Mutating a nanobody against ribokinase

The target is ribokinase, or possibly one domain of it: MWVYHSSIGPLYIVPTGDGLFGFLYNGIIWEACPTPQIEADNVYCRATGCPDASNLEELPHDLSEWTYISK

The binder is a 122-residue nanobody that starts as: QWQLVESGGGLVQAGGSLRLSCTASGFTYDLIIMGWYRQTAGNEREWVAFISLEDDTDYADSVKGRFTISRDNAKNTVYLQMNSLKPEDTAVYYCATDDFDLDSGSPFKFYWGQGTPVTVSS

Co-folded model of the target and the binder:
Amino acid sequence: MWVYHSSIGPLYIVPTGDGLFGFLYNGIIWEACPTPQIEADNVYCRATGCPDASNLEELPHDLSEWTYISK
Amino acid sequence: QWQLVESGGGLVQAGGSLRLSCTASGFTYDLIIMGWYRQTAGNEREWVAFISLEDDTDYADSVKGRFTISRDNAKNTVYLQMNSLKPEDTAVYYCATDDFDLDSGSPFKFYWGQGTPVTVSS
């Protein structure tokens, strides 16, 4: 899974099942995408449906700015 | 009821060291990420460091090489060793964790402690 540490706490990209990857914030999976790279792009574009993440002034530009954690 | 209990804050001279501790209890799931944030008056909280259940670590650029995070999973305790402290490290330090299970669909939150104040005098 991947994490980005924001001023509102951690943002996650997690495997959800069937090979999909979801954006997880505050206990909610807001959407799921076919790849973690697509999910990271949607986070940057404020396109996940998460209002809190969409209000952040600073977001990672792509998955390379997220930190991978093995779990 | 869940708890995050911070300790180890205080007053220290520049160049000095402090060790912060935070013990978590009353959470439902494994605490996959534990970490530290800090806040100065009039500013938003900033992330300092994290450690995963598998000991993956990362640090904010401003503290790399000076701060070391570790955890004791048997005690659900996270530690922050702060060395070579500077006046700009003066802040309230908050222990933080998440409590979630990907399989359950239960709503999870990111949780904050009460904070432990650290003052670094010049």
């Amino acid at each position: 899974m991947w994490v980005y540490h924001s001023s509102i706490g951690p943002l996650y990209i997690v495997p959800t099942g069937d090979g999909l990857f979801g954006f997880l914030y505050n206990g909610i999976i807001w959407e799921a995408c076919p790849t973690p790279q697509i999910e990271a792009d949607n986070v940057y574009c404020r396109a996940t449906g998460c209002p809190d993440a969409s209000n952040l002034e600073e977001l990672p530009h792509d998955l390379s700015e997220w930190t991978y954690i093995s779990k | 009821q869940w708890q995050l209990v911070e300790s180890g804050g205080g007053l220290v001279q520049a160049g000095g060291s402090l060790r912060l501790s935070c013990t978590a209890s009353g959470f439902t799931y494994d605490l996959i990420i534990m970490g530290w944030y800090r806040q100065t008056a009039g500013n938003e909280r900033e992330w300092v460091a994290f450690i995963s259940l598998e000991d993956d670590t990362d640090y904010a650029d401003s503290v790399k090489g000076r701060f070391t995070i570790s955890r004791d999973n048997a005690k659900n305790t996270v530690y922050l060793q702060m060395n070579s402290l500077k006046p700009e490290d003066t802040a309230v330090y908050y222990c933080a964790t998440d409590d979630f299970d990907l399989d359950s669909g239960s709503p999870f939150k990111f949780y904050w402690g009460q904070g432990t104040p650290v003052t670094v005098s010049s």

The target site consists of strands and loops. It offers hydrophobic and aromatic side chains such as M1, P10, Y12, V14, L24, I29 and I69, mixed with polar ones such as H5, S7, N26, S70 and K71. Nothing here is measured in a lab: both the structures and the effects of mutations are computed.

Each step mutates the best design so far within its binding loops, CDR1, CDR2 and CDR3. Numbering runs sequentially along each chain and follows no antibody scheme. Residues belong to the binder unless identified as the target's.

Step 1 makes D98T and F108Y in CDR3, removing a negative charge and adding a hydroxyl to a ring. The starting design has no reliable placement on the target, so what its residues touch is unknown. Predicted binding after these mutations is worse than that of the start. The variant cannot be placed reliably either, so no contact explains the loss.

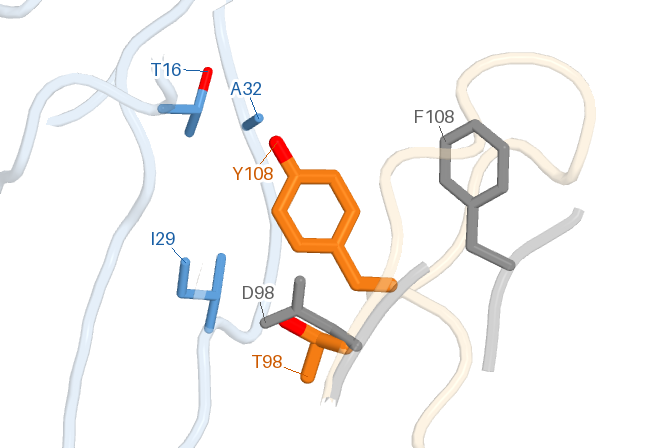
D98T and F108Y near target T16, I29 and A32, with the old binder laid onto the new pose, old side chains gray, new ones orange and target residues blue. Throughout, dashed lines are the polar contacts of just the one model drawn; the discussion ignores those that don't recur across predictions.

Step 2 reverses a CDR3 charge with D98K and exchanges one basic residue for another with K109R. The prediction is a probable loss in affinity, with the pose still uncertain. Both replacements of D98 accompany losses, which may mean the aspartate is useful, but neither comes alone.

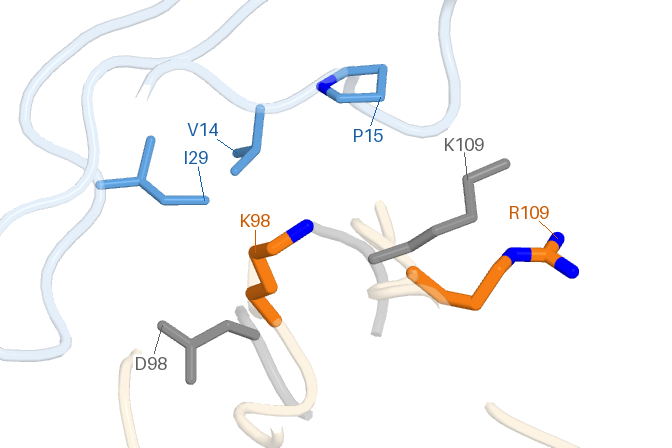
D98K and K109R near target V14, P15 and I29, with the old binder laid onto the new pose.

Step 3 combines E54N, which neutralizes an acid in CDR2, with F100M, which trades a CDR3 ring for a flexible chain. This variant is predicted to bind about as well as the start, and it too lacks a dependable pose.

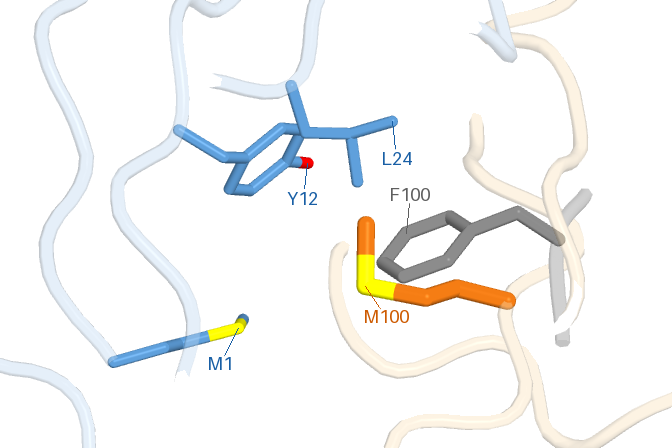
F100M with target M1, Y12 and L24.

Step 4 adds bulk to CDR1 with I33W and removes some from CDR3 with F108V. Computed binding is on par with that of the start. Redistributing hydrophobic bulk this way yields no clear interface.

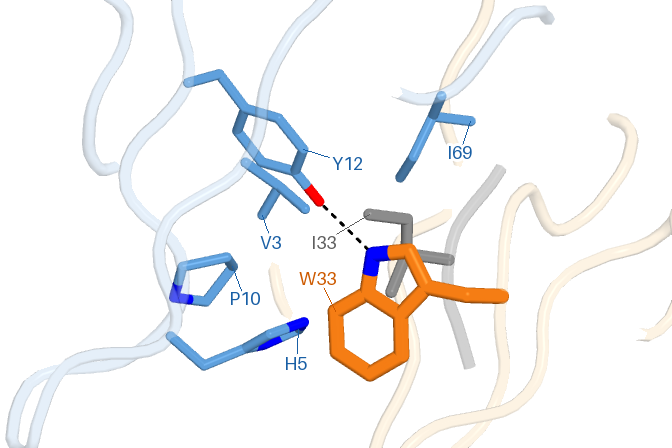
I33W with target V3, H5, P10, Y12 and I69.

Step 5 puts a more polar ring in CDR2 with F50H and removes a CDR3 charge with K109L. There is probably no real difference in predicted affinity, and the binder's placement remains unresolved.

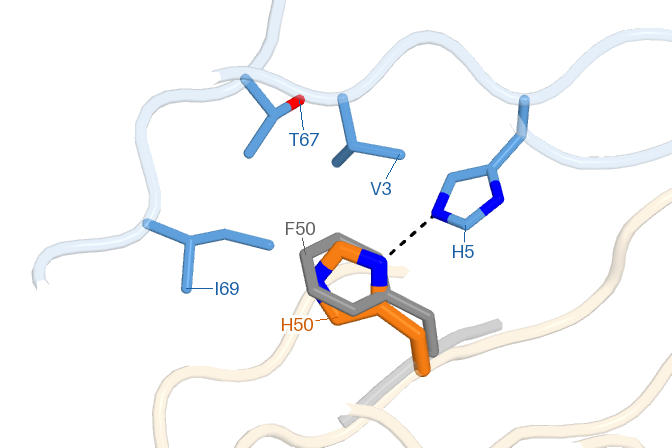
F50H with target V3, H5, T67 and I69.

Step 6 makes F50I and S52R, so CDR2 loses a ring and gains a long, positive side chain. The variant is modelled as a weaker binder than the start. Without a trustworthy pose, the cause stays open.

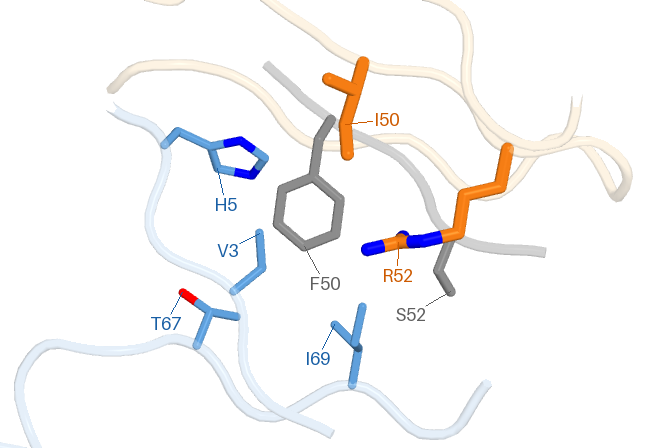
F50I and S52R with target V3, H5, T67 and I69.

Step 7 brings an acid into CDR1 with I32D and adds a methyl group in CDR3 with S106T. Expected binding is about level with that of the start, again with no contacts firm enough to interpret.

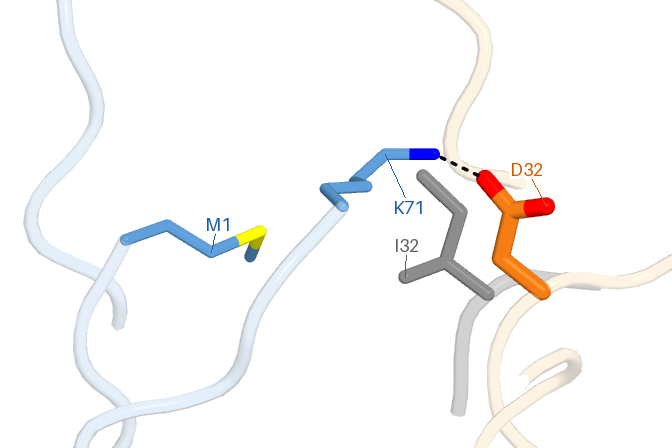
I32D with target M1 and K71.

Step 8 pairs I33F, an aromatic substitution in CDR1, with D55S, which removes a CDR2 acid. The calculation suggests little change in affinity, and the pose stays in doubt.

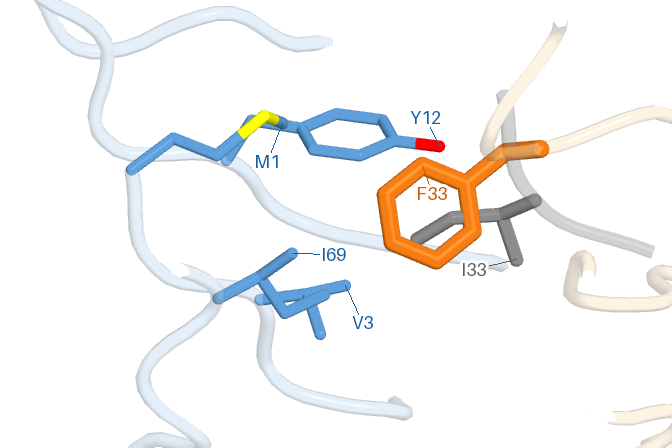
I33F with target M1, V3, Y12 and I69.

Step 9 shifts a side-chain branch with I33L and reverses a CDR2 charge with D56R. This variant is essentially no different from the start in predicted binding, so the start remains the best design so far. Neither has a settled pose, and a tie between such designs says little about what a formed interface would tolerate.

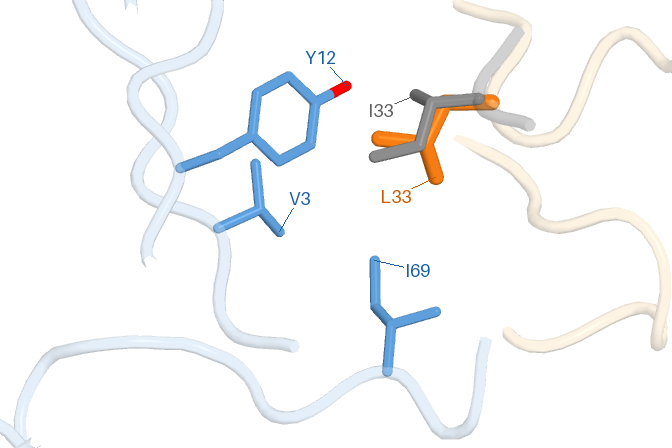
I33L with target V3, Y12 and I69.

Step 10 makes S106F and F108T, in effect moving a phenyl ring two places along CDR3. Neither old residue has contacts that can be assigned. Predicted binding is far better than that of the start, and both mutations are carried forward.

The binder now takes a defined pose. F106 lies against target V14, P15, L24 and I29, while T108 only grazes target N26 and G27. A phenyl ring can cover that hydrophobic patch in a way that serine, or the threonine of step 7, cannot. This is a likely source of the gain, although a smaller, polar residue at 108 may also help the loop fit.

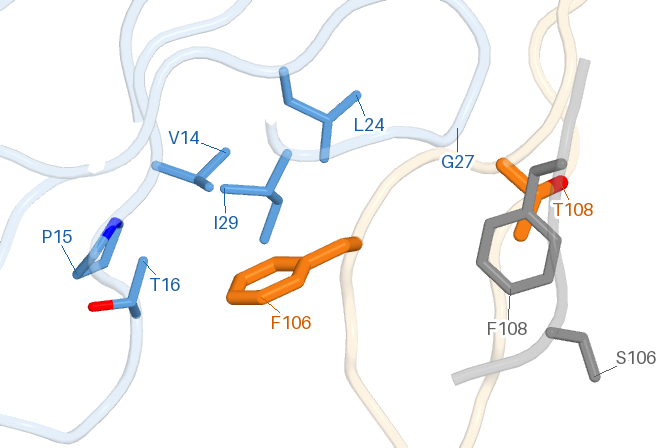
S106F and F108T with target V14, P15, T16, L24, G27 and I29, the old binder laid onto the new pose.

Step 11 shortens neighboring CDR2 side chains with L53S and E54D. Beforehand, L53 has no lasting contact with the target, and E54 brushes target S70 and K71. The prediction is a probable drop in affinity, so the pair is discarded. S53 lightly touches target K71, and D54 brushes the same residues as E54 did. Such faint contacts do not explain the loss.

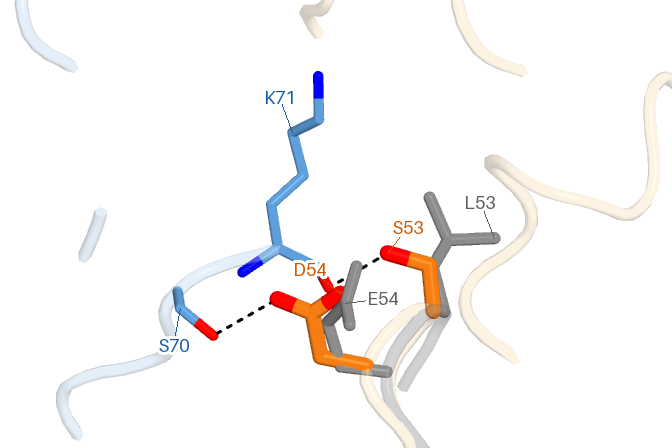
L53S and E54D with target S70 and K71.

Step 12 makes E54Q and F110D. E54 is at the fringe of target S70 and K71, whereas F110 in CDR3 rests on target G9 and P10 and forms a backbone hydrogen bond to target N26. The variant is predicted to be a far weaker binder than the best design so far, and it no longer has a reliable pose. Glycine and proline offer a surface well suited to a flat ring. Aspartate would cover little of it and is costly to take out of water, so F110D is the likelier cause, though E54Q may contribute.

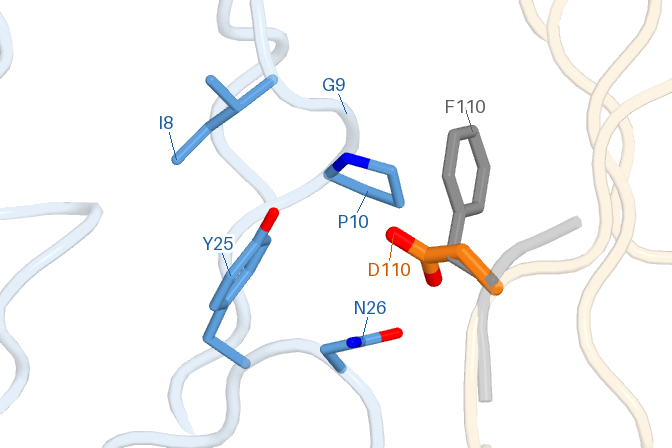
F110D with target I8, G9, P10, Y25 and N26.

Step 13 combines I32F in CDR1 with the charge reversal K109E in CDR3. I32 makes no consistent target contact, and K109 just reaches target N26 and G27. Computed binding is better than that of the best design so far, and both mutations are kept.

Locally, little changes: F32 has no steady partner either, and E109 skims the same target residues. The differences appear in CDR2, where S52 and the backbone of L53 now hydrogen bond to the backbone of target K71, and L53 also leans on that residue. G105 gives up its backbone hydrogen bond to the same lysine. The benefit may therefore be indirect, through a change in how the binder sits, and cannot be assigned to either mutation.

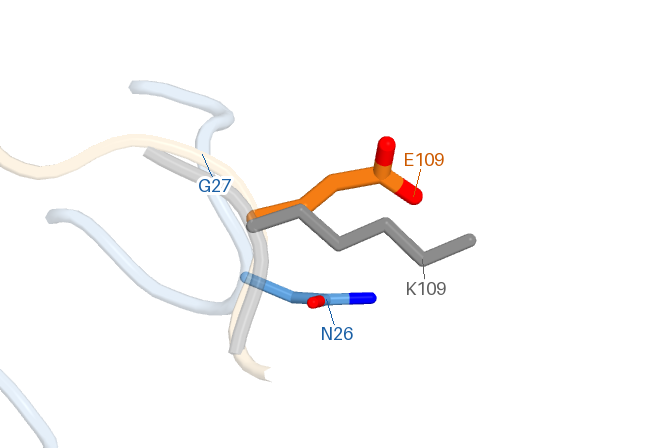
K109E with target N26 and G27.

Step 14 makes I33L and S52I. I33 is in slight contact with target M1 and Y12, and S52 hydrogen bonds to the backbone of target K71. The calculation points to a large loss in affinity, and neither mutation is kept.

L33 now meets target P10, I52 meets target I69, and F32 reaches target M1 and Y12. However, F50 leaves target I69, and the hydrogen bonds from L53 to target K71 and from E54 to target S70 disappear. Isoleucine is bulkier than serine and has no hydroxyl, so it plausibly unsettles CDR2, though I33L could share the blame. New hydrophobic contacts need not repay what they displace.

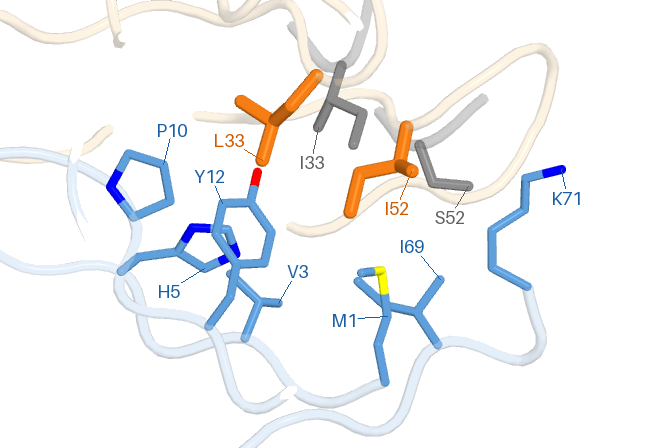
I33L and S52I with target M1, V3, H5, P10, Y12, I69 and K71.

Step 15 pairs I33L with E109K, which restores the original lysine. I33 lightly touches target M1 and Y12, as E109 does target N26 and G27. This variant is modelled as a much weaker binder than the best design so far and is dropped.

L33 sits against target Y12 and I69, F32 gains target M1, and K109 grazes target N26. Meanwhile S52 and L53 lose their hold on target K71. Both I33L variants of the docked binder thus lose CDR2 contacts, which suggests that branching at 33 matters once an interface exists, as it did not detectably in step 9. Undoing K109E may cost something too.

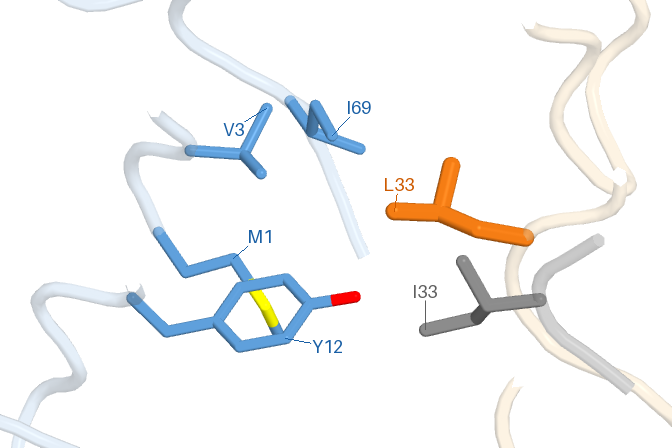
I33L with target M1, V3, Y12 and I69.

Step 16 makes L53S and F100W. Both old side chains lie against target K71, and L53 also shares a backbone-to-backbone hydrogen bond with it. Predicted binding is far better than that of the best design so far, so both mutations go forward.

W100 spans target M1 and K71, while S53 keeps only a glancing contact with that lysine. F32 now nestles against target M1, Y12 and I69. In exchange, the hydrogen bonds from S52 to target K71 and from E54 to target S70 are lost, along with the packing of D98 on target Y12. The larger indole ring, together with the newly engaged F32, probably buries enough surface to outweigh these losses. L53S accompanies a loss in step 11, which makes F100W the likelier driver, but serine may help by making room here.

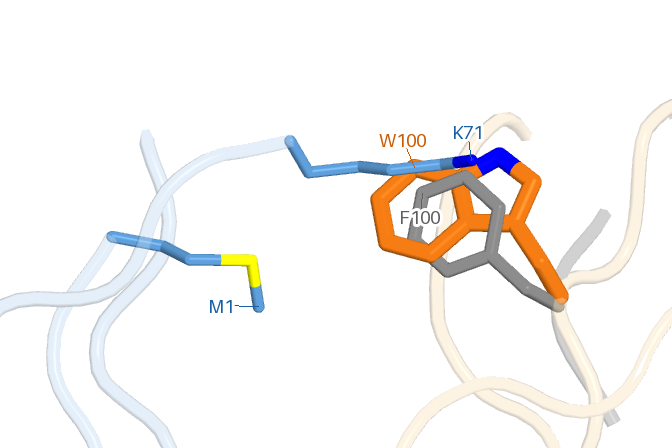
F100W with target M1 and K71.

Step 17 makes F50P and D98L. F50 covers target H5 and I69, and D98 hydrogen bonds to target Y12. The prediction is a steep fall in affinity, and the pair is set aside. The binder adopts a different pose, with P50 on target P10 and L98 on target V14. Proline removes an aromatic surface and constrains the backbone, while a leucine side chain cannot hydrogen bond. Either change could undermine the earlier arrangement.

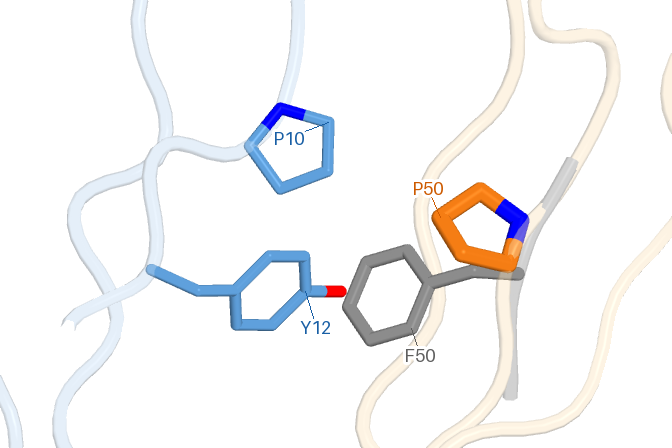
F50P with target P10 and Y12, the old binder laid onto the new pose.

Step 18 makes F32L and F110Y. F32 contacts target M1, Y12, I69 and K71, and F110 rests on target G9 and P10 with its backbone bonded to target N26. The variant is expected to bind far more weakly than the best design so far and is not kept.

Y110 preserves the contacts of F110, but L32 has no stable contact with the target. In CDR2, E54 comes away from target S70, and D56 loses both its packing on target I69 and its hydrogen bond to the backbone of target S70. Leucine seems unable to fill the space that the ring occupies at 32, although a penalty for the new hydroxyl at 110 cannot be excluded.

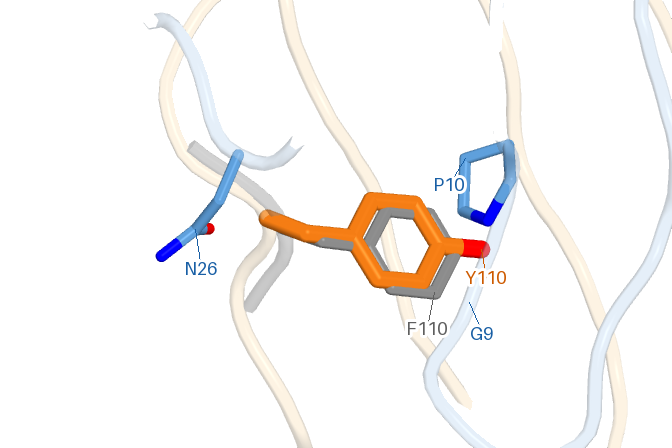
F110Y with target G9, P10 and N26.

Step 19 makes T108S and F110N. T108 shares a backbone-to-backbone hydrogen bond with target G27, and F110 lies over target G9 and P10 while bonding to target N26. Computed binding is far worse than that of the best design so far, which stays unchanged.

N110 retains the backbone bond to target N26 but loses the packing, and S108 merely brushes target N26 and G27. E54 and D56 lose the same contacts as in step 18. Together with step 12, this suggests that position 110 needs its ring, though the methyl group of T108 may also help shape the loop.

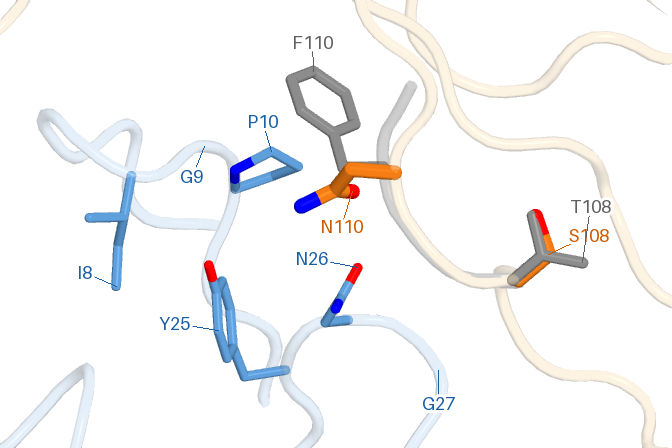
T108S and F110N with target I8, G9, P10, Y25, N26 and G27.

The best design overall comes from step 16 and carries I32F, L53S, F100W, S106F, F108T and K109E. It has a confidently modelled interface and is predicted to bind far better than the start. Its sequence is: QWQLVESGGGLVQAGGSLRLSCTASGFTYDLFIMGWYRQTAGNEREWVAFISSEDDTDYADSVKGRFTISRDNAKNTVYLQMNSLKPEDTAVYYCATDDWDLDSGFPTEFYWGQGTPVTVSS

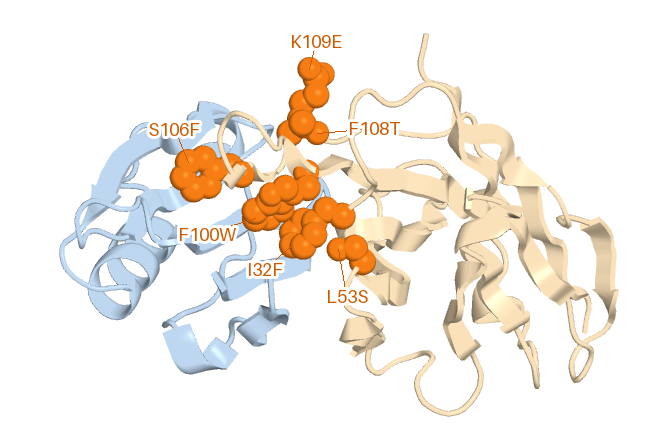
The whole final complex, with the target pale blue, the binder pale orange and the side chains that differ from the start as orange spheres.

Against this target, the predictions favor aromatic side chains spread over several patches. F106 covers target V14, T16, L24 and I29, and F110 covers target G9 and P10. F32 lies against target M1, Y12, I69 and K71, W100 against target M1 and K71, and F50 against target H5 and I69. I33 and P107 add packing on target Y12. The framework, never mutated here, also takes part: Y37 meets target G9, W112 target I8 and G9, W47 target H5, and E44 target S7.

Around these rings, the favored design places polar residues where they can meet polar groups. D98 hydrogen bonds to target Y12, D56 to the backbone of target S70, and the backbone of T108 to that of target G27. E54 lies against target S70 and K71, and E109 against target N26.

Because the mutations come in pairs, each single-position preference is an inference. With that limit, the predictions favor keeping phenylalanine at 32, 50, 106 and 110, tryptophan at 100, threonine at 108 and aspartate at 98. They argue against small polar residues at 110, leucine at 32 or 33, proline at 50, and bulky replacements for the serine at 52.